A glutamine on a β-strand sits at the center of this binding site, just after a loop that ends in two glycines. The target is replication factor A protein 3 from Microbotryomycetes, and the binder is a nanobody. Every structure and binding outcome here is computed, and nothing has been measured.

Target sequence: MERPTPRVNSVGLSQMGAGKVVRVVGKVISLDGDYAVLELSDGGQVRVKLSRSANLADTYVEVIGKIDGEGSMSELSSCNMGASIDMPLLEKVTELWAQYPNIFPSENE

Starting nanobody: QVQLQESGGGLVQPGGSLRLSCAASGRTSSIYIMGWFRQAPGKGREFVASISIATGYIDYTDSVKGRFTISRDNAKNTMYLQMNNLKPEDTATYYCARLPYAGSPRDERFYDHWGQGTQVTVSS

A model of the two together, with the target as the first chain:
């Protein structure tokens, strides 16, 4: 049974627990060689340990990674998402996903 | 190294207004989010509002939306909470706090520095 990597905000990140693999989209607010800090759609923030292959260049990025705990994750892959994302819309989708899991199936589409 | 000092609390009648201030001093370059929490007697500390220093993103708990406004003056390293239309249930000690590492602004466990608190009393 295939399941898409969950898309989470900062509340979901803290609730999922260490070791889980998640997907976040955020605004890069700090970038220091080995680490980035992203502000997520609910205004919370995640510190991301970057792999050597990461190439964060845009204002907005998507990161798939493993939760390390304490508001941190380790990047497994990342993608530049451009200069503008409708973060309020993304937060609404994230909230609906969490509230109505039976409406957002893990289908392969 | 960071010190936080609240001010502006007091006694006010229902419907009244107060403006709280939180002055930050010391090494403030590591502050990403500032928050306000409150604690009524016999209750746990609860989230009121937060502001991202990096982006200006603002969050409020539902019971204060439309009545409270959080703001900041980066030149003075000061955060404010304007409280309008105060109600007896707003009576509490109000604390400001900083979140230096990533985390959820509603979760007090991510905040590592706290002020001493300022009392707000709304008497009916």
């Amino acid at each position: 049974m295939e399941r898409p990597t969950p898309r989470v905000n900062s509340v979901g990140l803290s609730q999922m627990g260490a070791g889980k693999v998640v997907r976040v989209v955020g605004k890069v607010i700090s970038l220091d060689g080995d680490y980035a800090v992203l502000e997520l759609s609910d205004g919370g923030q995640v510190r991301v340990k970057l792999s050597r292959s990461a190439n964060l260049a845009d204002t907005y990025v998507e990161v798939i990674g493993k939760i390390d705990g304490e508001g941190s994750m380790s990047e497994l892959s990342s993608c530049n998402m451009g200069a503008s994302i409708d973060m309020p819309l993304l937060e609404k989708v994230t909230e609906l996903w969490a509230q109505y899991p039976n409406i957002f199936p893990s289908e392969n589409e | 190294q960071v010190q936080l000092q609240e001010s502006g609390g007091g006694l006010v009648q229902p419907g009244g207004s107060l403006r709280l201030s939180c002055a930050a001093s010391g090494r403030t370059s590591s502050i990403y989010i500032m928050g306000w929490f409150r604690q009524a007697p016999g209750k746990g500390r609860e989230f009121v509002a937060s502001i991202s220093i990096a982006t200006g993103y603002i969050d409020y708990t539902d019971s204060v939306k439309g009545r409270f406004t959080i703001s900041r003056d980066n030149a003075k390293n000061t955060m404010y909470l304007q409280m309008n239309n105060l109600k007896p249930e707003d009576t509490a000690t109000y604390y400001c706090a900083r979140l230096p590492y990533a985390g959820s602004p509603r979760d007090e466990r991510f905040y590592d520095h706290w002020g001493q608190g300022t009392q707000v009393t709304v008497s009916s």

Numbering runs sequentially along each chain, without an antibody numbering scheme. The central glutamine is target Gln45, and residues belong to the binder unless marked as the target's. Each variant adds one substitution to the baseline, the best design so far, and is discarded unless predicted to improve on it.

## Variant 1: T55P

Thr55 in CDR2 packs against target Glu39 and hydrogen-bonds to it. As a result of T55P, much predicted affinity is lost. No reliable pose emerges. Proline has no hydroxyl to offer the carboxylate and may also distort the loop.

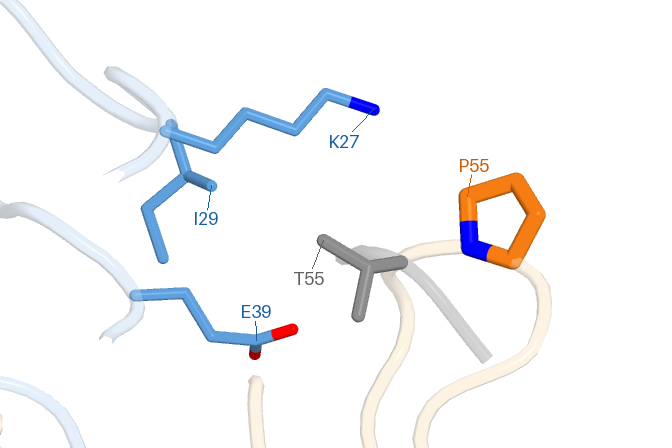
T55P overlaid on the baseline pose near target Lys27, Ile29 and Glu39, with the old side chain gray, the new one orange and target residues blue. Throughout, dashed lines are the polar contacts of just the one model drawn; the discussion ignores those that don't recur across predictions.

## Variant 2: Y32Q

Tyr32 in CDR1 only grazes target Gln45. Y32Q is expected to improve binding, and becomes the baseline. Gln32 makes no lasting contact, but Ile31 now packs against target Val37, while Ala102 leaves target Val46. Removing the ring may let CDR1 settle more favorably.

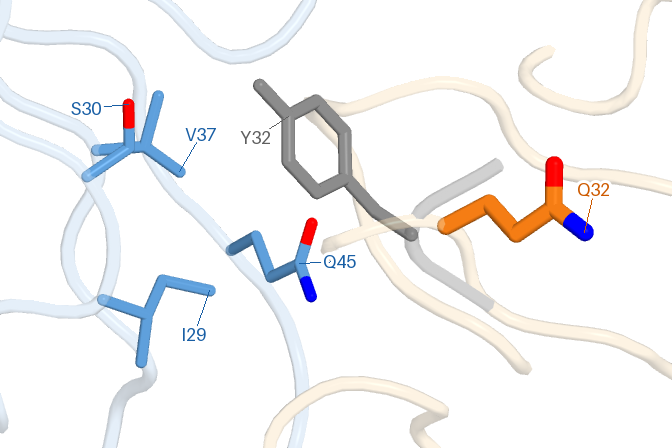
Y32Q near target Ile29, Ser30, Val37 and Gln45.

## Variant 3: Y57Q

Tyr57 in CDR2 lies against target Asp42 and Gly43. With Y57Q, the prediction is severe impairment of binding. The complex has no dependable model. A flexible amide probably cannot replace a flat ring against this loop.

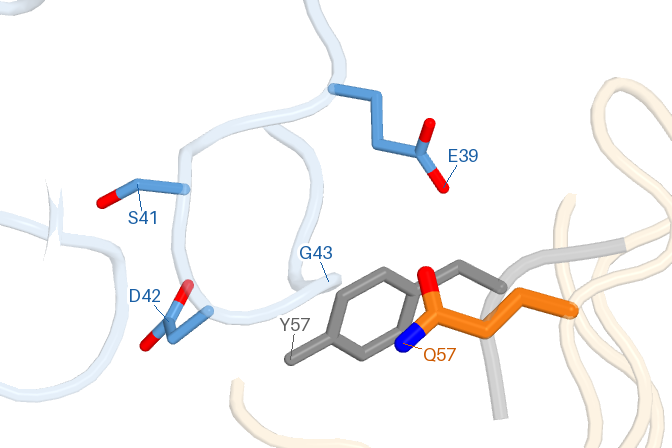
Y57Q near target Glu39, Ser41, Asp42 and Gly43.

## Variant 4: G103T

Gly103 in CDR3 forms a backbone-to-backbone hydrogen bond with target Gln45. G103T sends predicted binding sharply downward. The binder's placement becomes uncertain. Backbones this close together may leave no room for a branched side chain.

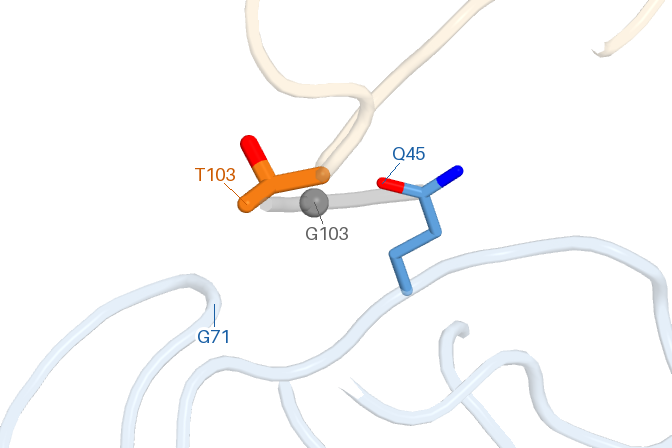
G103T near target Gln45 and Gly71.

## Variant 5: Y101R

Tyr101 in CDR3 packs against target Arg47. As a result of Y101R, predicted affinity falls. Arg101 merely brushes target Gln45. Ala102 shifts from target Gly71 toward target residues 45–47, and Phe110 leaves target Ser14. Tyrosine plausibly suits the neighboring arginine better than a second positive charge does.

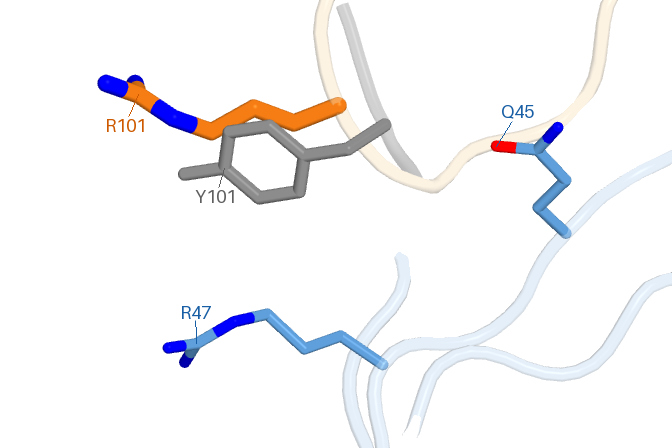
Y101R near target Gln45 and Arg47.

## Variant 6: I33V

Ile33 in CDR1 rests on target Gln45. I33V is expected to weaken binding greatly. Valine scarcely reaches target Gly43 and Gln45, Ile31 loses its backbone hydrogen bond to that glutamine, and Phe110 leaves target Ser14. One missing carbon apparently loosens the surrounding fit.

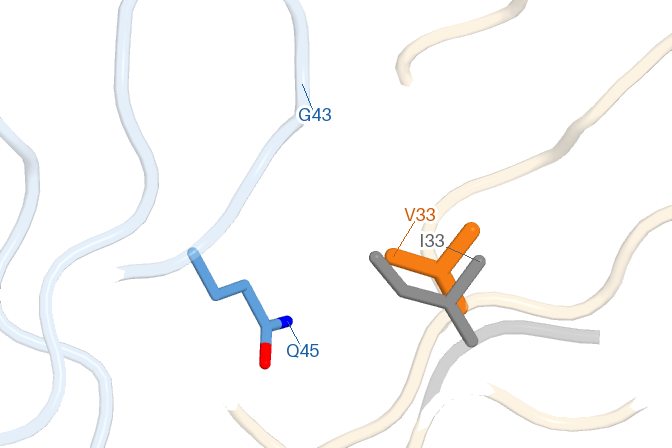
I33V near target Gly43 and Gln45.

## Variant 7: G103D

G103D places a carboxylate where glycine pairs with the backbone of target Gln45. What follows is a large predicted impairment, with no trustworthy pose. Burying a charge would likely add to the cost of crowding.

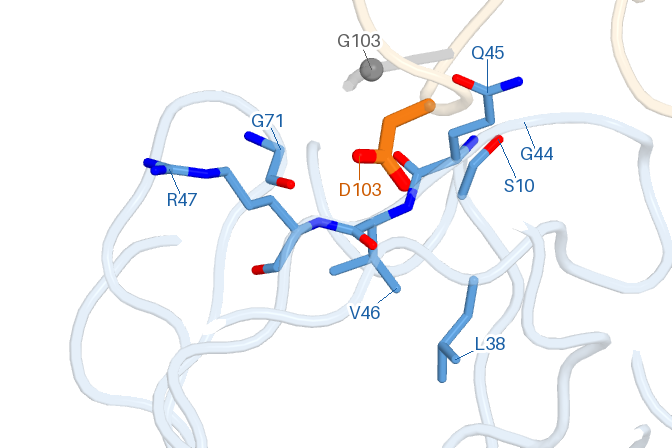
G103D overlaid on the baseline pose near target Ser10, Gly44, Gln45, Val46 and Gly71.

## Variant 8: I31L

Ile31 in CDR1 packs against target Ile29, Ser30 and Val37, and its backbone hydrogen-bonds to target Gln45. I31L moves predicted binding upward and joins Y32Q in the baseline.

Leucine keeps all these contacts. Tyr57 gains packing against target Glu39 as Ser52 loses its hydrogen bond there, and the Tyr101 backbone now bonds to target Gln45. Moving the branch farther from the backbone may fit the largely hydrophobic patch better and ease neighboring loops into place.

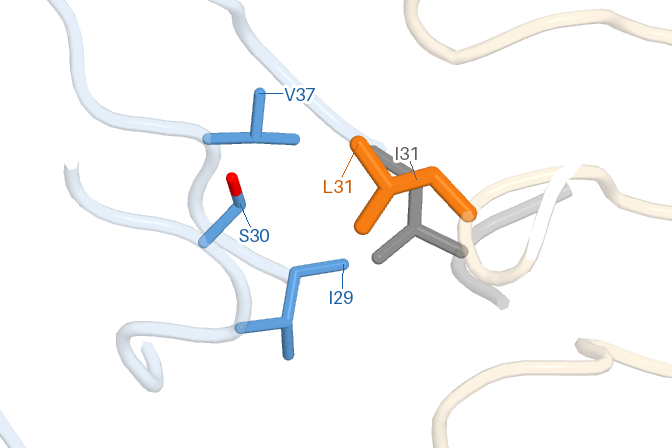
I31L near target Ile29, Ser30 and Val37.

## Variant 9: S104L

Ser104 in CDR3 touches and hydrogen-bonds to target Ser10, on a helix. As a result of S104L, predicted affinity drops steeply. Leucine packs against target Ser10 and Val11, but the hydrogen bond is gone. Ser52 and Ala102 gain hydrogen bonds, while Tyr57, Tyr101 and Phe110 each lose a contact. The added bulk probably shifts the binder.

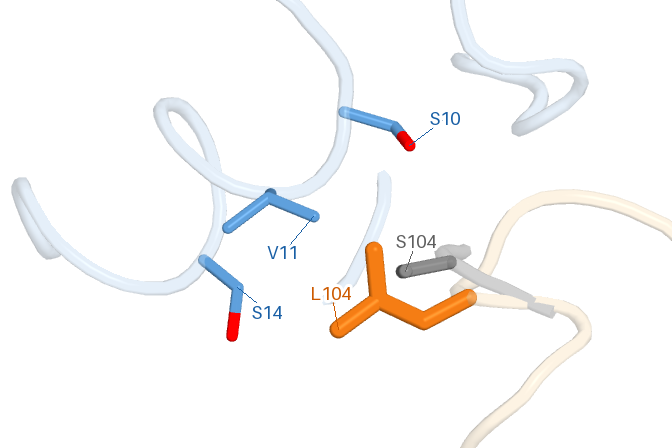
S104L near target Ser10, Val11 and Ser14.

## Variant 10: G103S

G103S adds a small polar side chain at the backbone contact with target Gln45. It is expected to weaken binding severely, and no convincing pose is found. Even serine may be too large, or the loop may need backbone angles that favor glycine.

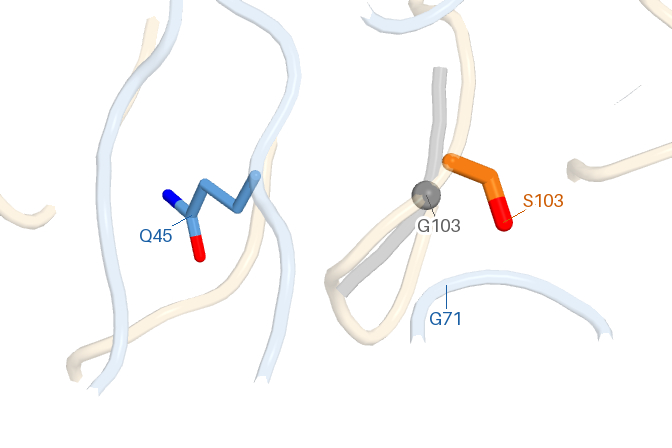
G103S near target Gln45 and Gly71.

## Variant 11: Y57K

Tyr57 now covers target Glu39, Asp42 and Gly43. With Y57K, the forecast is a major impairment of binding. Although lysine could complement the acidic residues, no stable placement emerges. As with glutamine, the loss of the ring seems decisive.

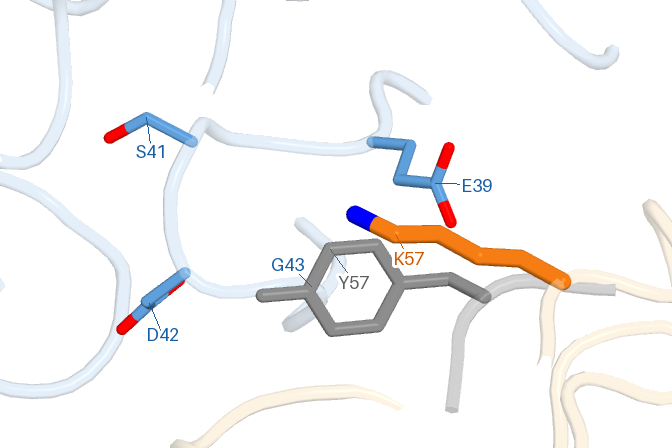
Y57K near target Glu39, Ser41, Asp42 and Gly43.

## Variant 12: T55L

T55L puts a hydrophobic side chain where threonine hydrogen-bonds to target Glu39. Predicted binding turns steeply downward, and the pose is unresolved. Like proline, leucine lacks a hydroxyl, which probably leaves the carboxylate short of a partner.

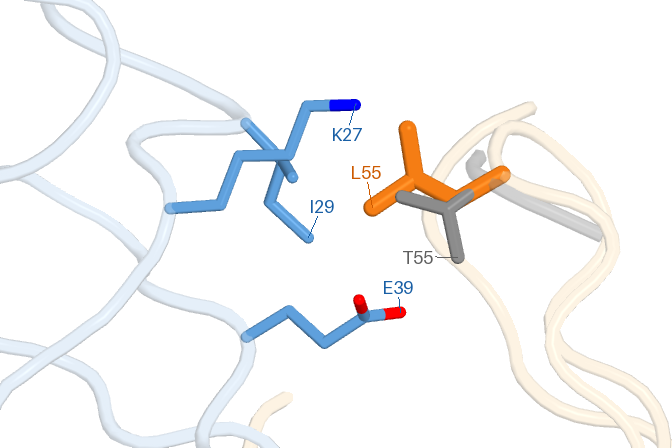
T55L overlaid on the baseline pose near target Lys27, Ile29 and Glu39.

## Variant 13: S104D

S104D replaces the hydroxyl that bonds to target Ser10 with a carboxylate. As a result, predicted affinity is lost, though less than with leucine. Aspartate packs against target Ser10 and Val11 without the hydrogen bond, and Pro105 leaves target Gly43. Both replacements suggest that extra packing cannot compensate for serine's bond.

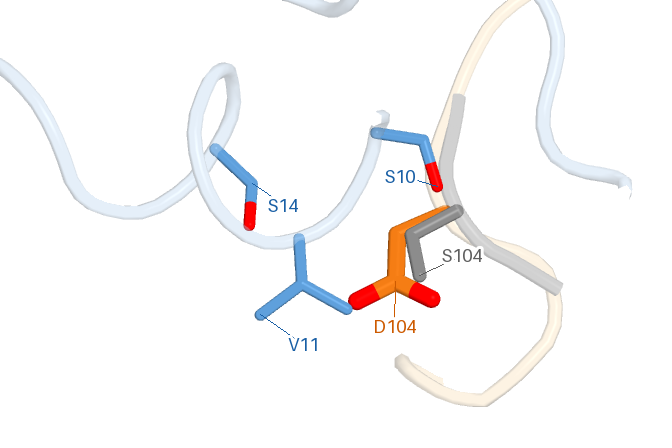
S104D near target Ser10, Val11 and Ser14.

## Variant 14: I33L

I33L exchanges the isoleucine resting on target Gln45 for its isomer. It is expected to weaken binding greatly. Leucine keeps that contact and Ser52 regains its bond to target Glu39, but Tyr57, Tyr101 and Phe110 each lose a contact. Taken with valine, this suggests that both length and branching matter here.

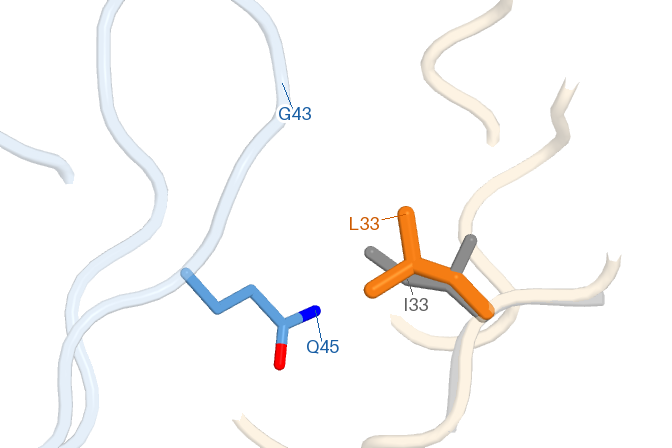
I33L near target Gly43 and Gln45.

## Variant 15: G103H

G103H introduces an imidazole ring at the backbone pairing with target Gln45. Severe impairment is predicted, with no credible pose. A position that rejects serine is unlikely to have space for a ring.

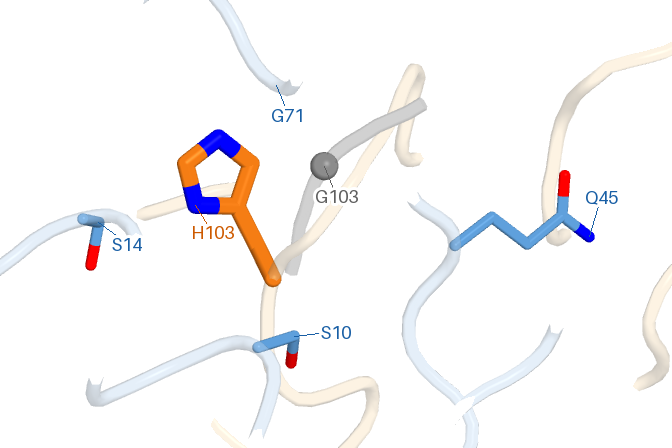
G103H near target Ser10, Ser14, Gln45 and Gly71.

## Variant 16: T55D

T55D offers an acid in place of the hydroxyl bonded to target Glu39. Computed binding heads far downward, and the complex cannot be modelled reliably. Polarity alone seems insufficient: aspartate normally cannot donate the hydrogen bond and would repel the glutamate.

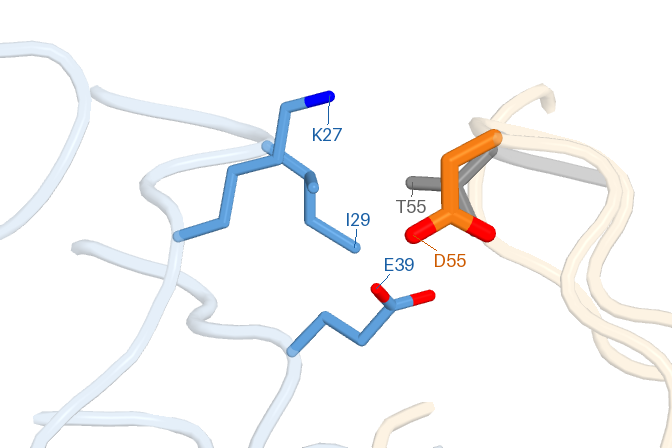
T55D overlaid on the baseline pose near target Lys27, Ile29 and Glu39.

## Variant 17: P105T

Pro105 in CDR3 lies against target Gly43 and Gly44. As a result of P105T, a large share of predicted affinity is lost, and no clear pose remains. Proline probably both stiffens CDR3 and fits the flat surface that the glycines present.

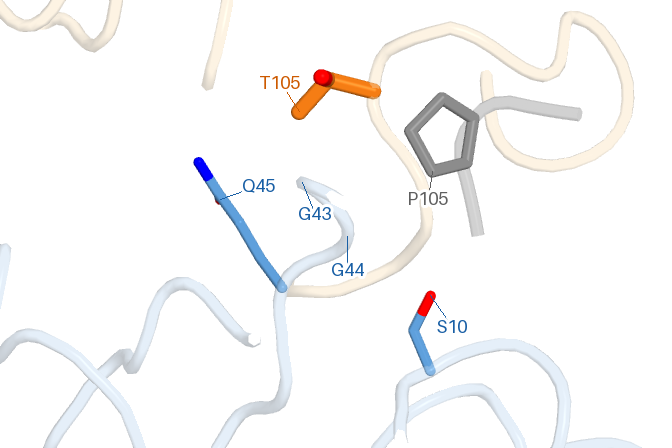
P105T near target Ser10, Gly43, Gly44 and Gln45.

## Variant 18: G103I

G103I places a branched hydrocarbon at the backbone contact with target Gln45. It is expected to weaken binding drastically, and again yields no dependable pose. Polar, charged and hydrophobic replacements fare alike, pointing to a geometric constraint.

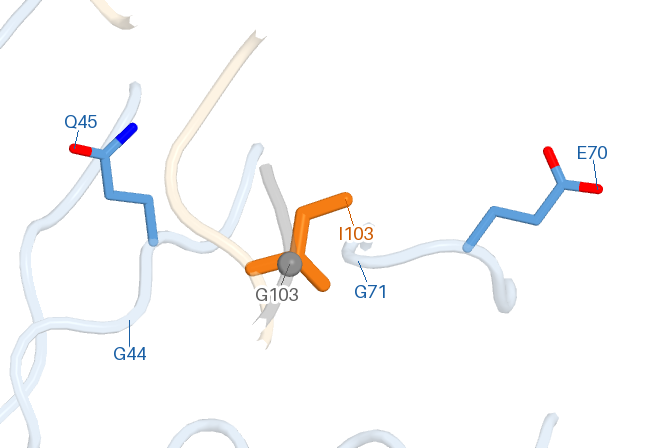
G103I overlaid on the baseline pose near target Gly44, Gln45, Glu70 and Gly71.

## Variant 19: Y101F

Tyr101 packs against target Arg47 and bonds through its backbone to target Gln45. Y101F removes only its hydroxyl, and what follows is a predicted impairment. The ring stays on target Arg47, but the backbone bond disappears. At target Glu39, Ser52 regains its bond and Tyr57 loses contact. These contacts do not explain why the hydroxyl matters.

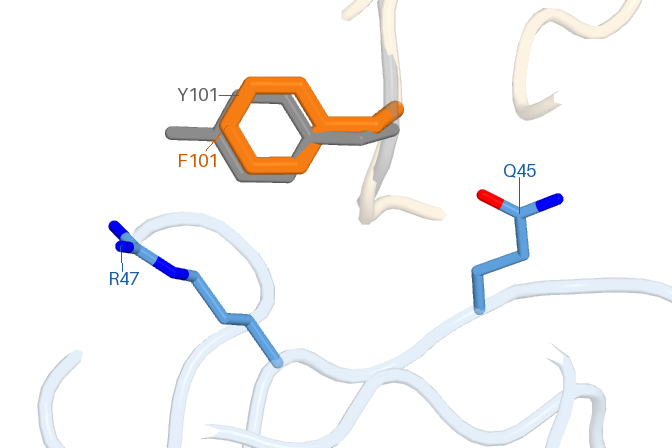
Y101F near target Gln45 and Arg47.

## The resulting design

The best design carries Y32Q and I31L. Its interface is modelled with confidence, and it is predicted to bind far better than the starting nanobody.

Final sequence: QVQLQESGGGLVQPGGSLRLSCAASGRTSSLQIMGWFRQAPGKGREFVASISIATGYIDYTDSVKGRFTISRDNAKNTMYLQMNNLKPEDTATYYCARLPYAGSPRDERFYDHWGQGTQVTVSS

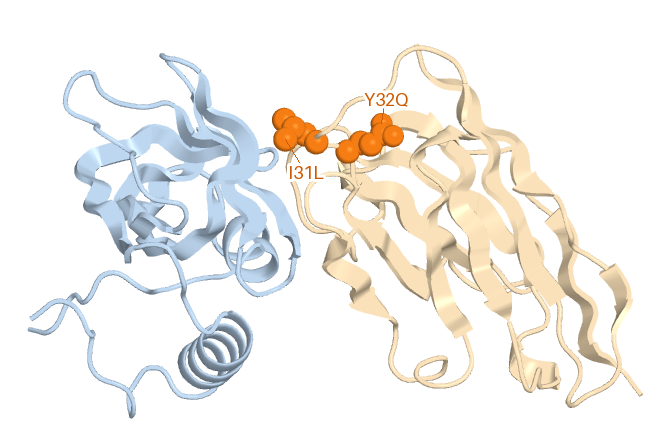
The final complex, with the target pale blue, the binder pale orange and the side chains that differ from the start as orange spheres.

## What the target asks of a binder

The predictions favor a binder organized around target Gln45, with backbone hydrogen bonds from positions 31, 101 and 103 and packing from Ile33. They favor leucine at 31 against target Ile29 and Val37, and glutamine over tyrosine at 32, which makes no steady contact.

Around this center, small hydroxyl side chains are preferred at 55 and 104, facing target Glu39 and Ser10. Rings suit the other surfaces: Tyr57 and Pro105 on the target's glycine-containing loop, and Tyr101 against target Arg47. Ala54, Ala102 and Phe110 also pack at the interface, but their preferences are untested.

The predictions argue against adding a side chain at 103, replacing either small hydroxyl with a hydrophobe or an acid, and giving up those rings. Even conservative substitutions at 33 and 101 are disfavored, so exact shape appears to matter as much as chemical class.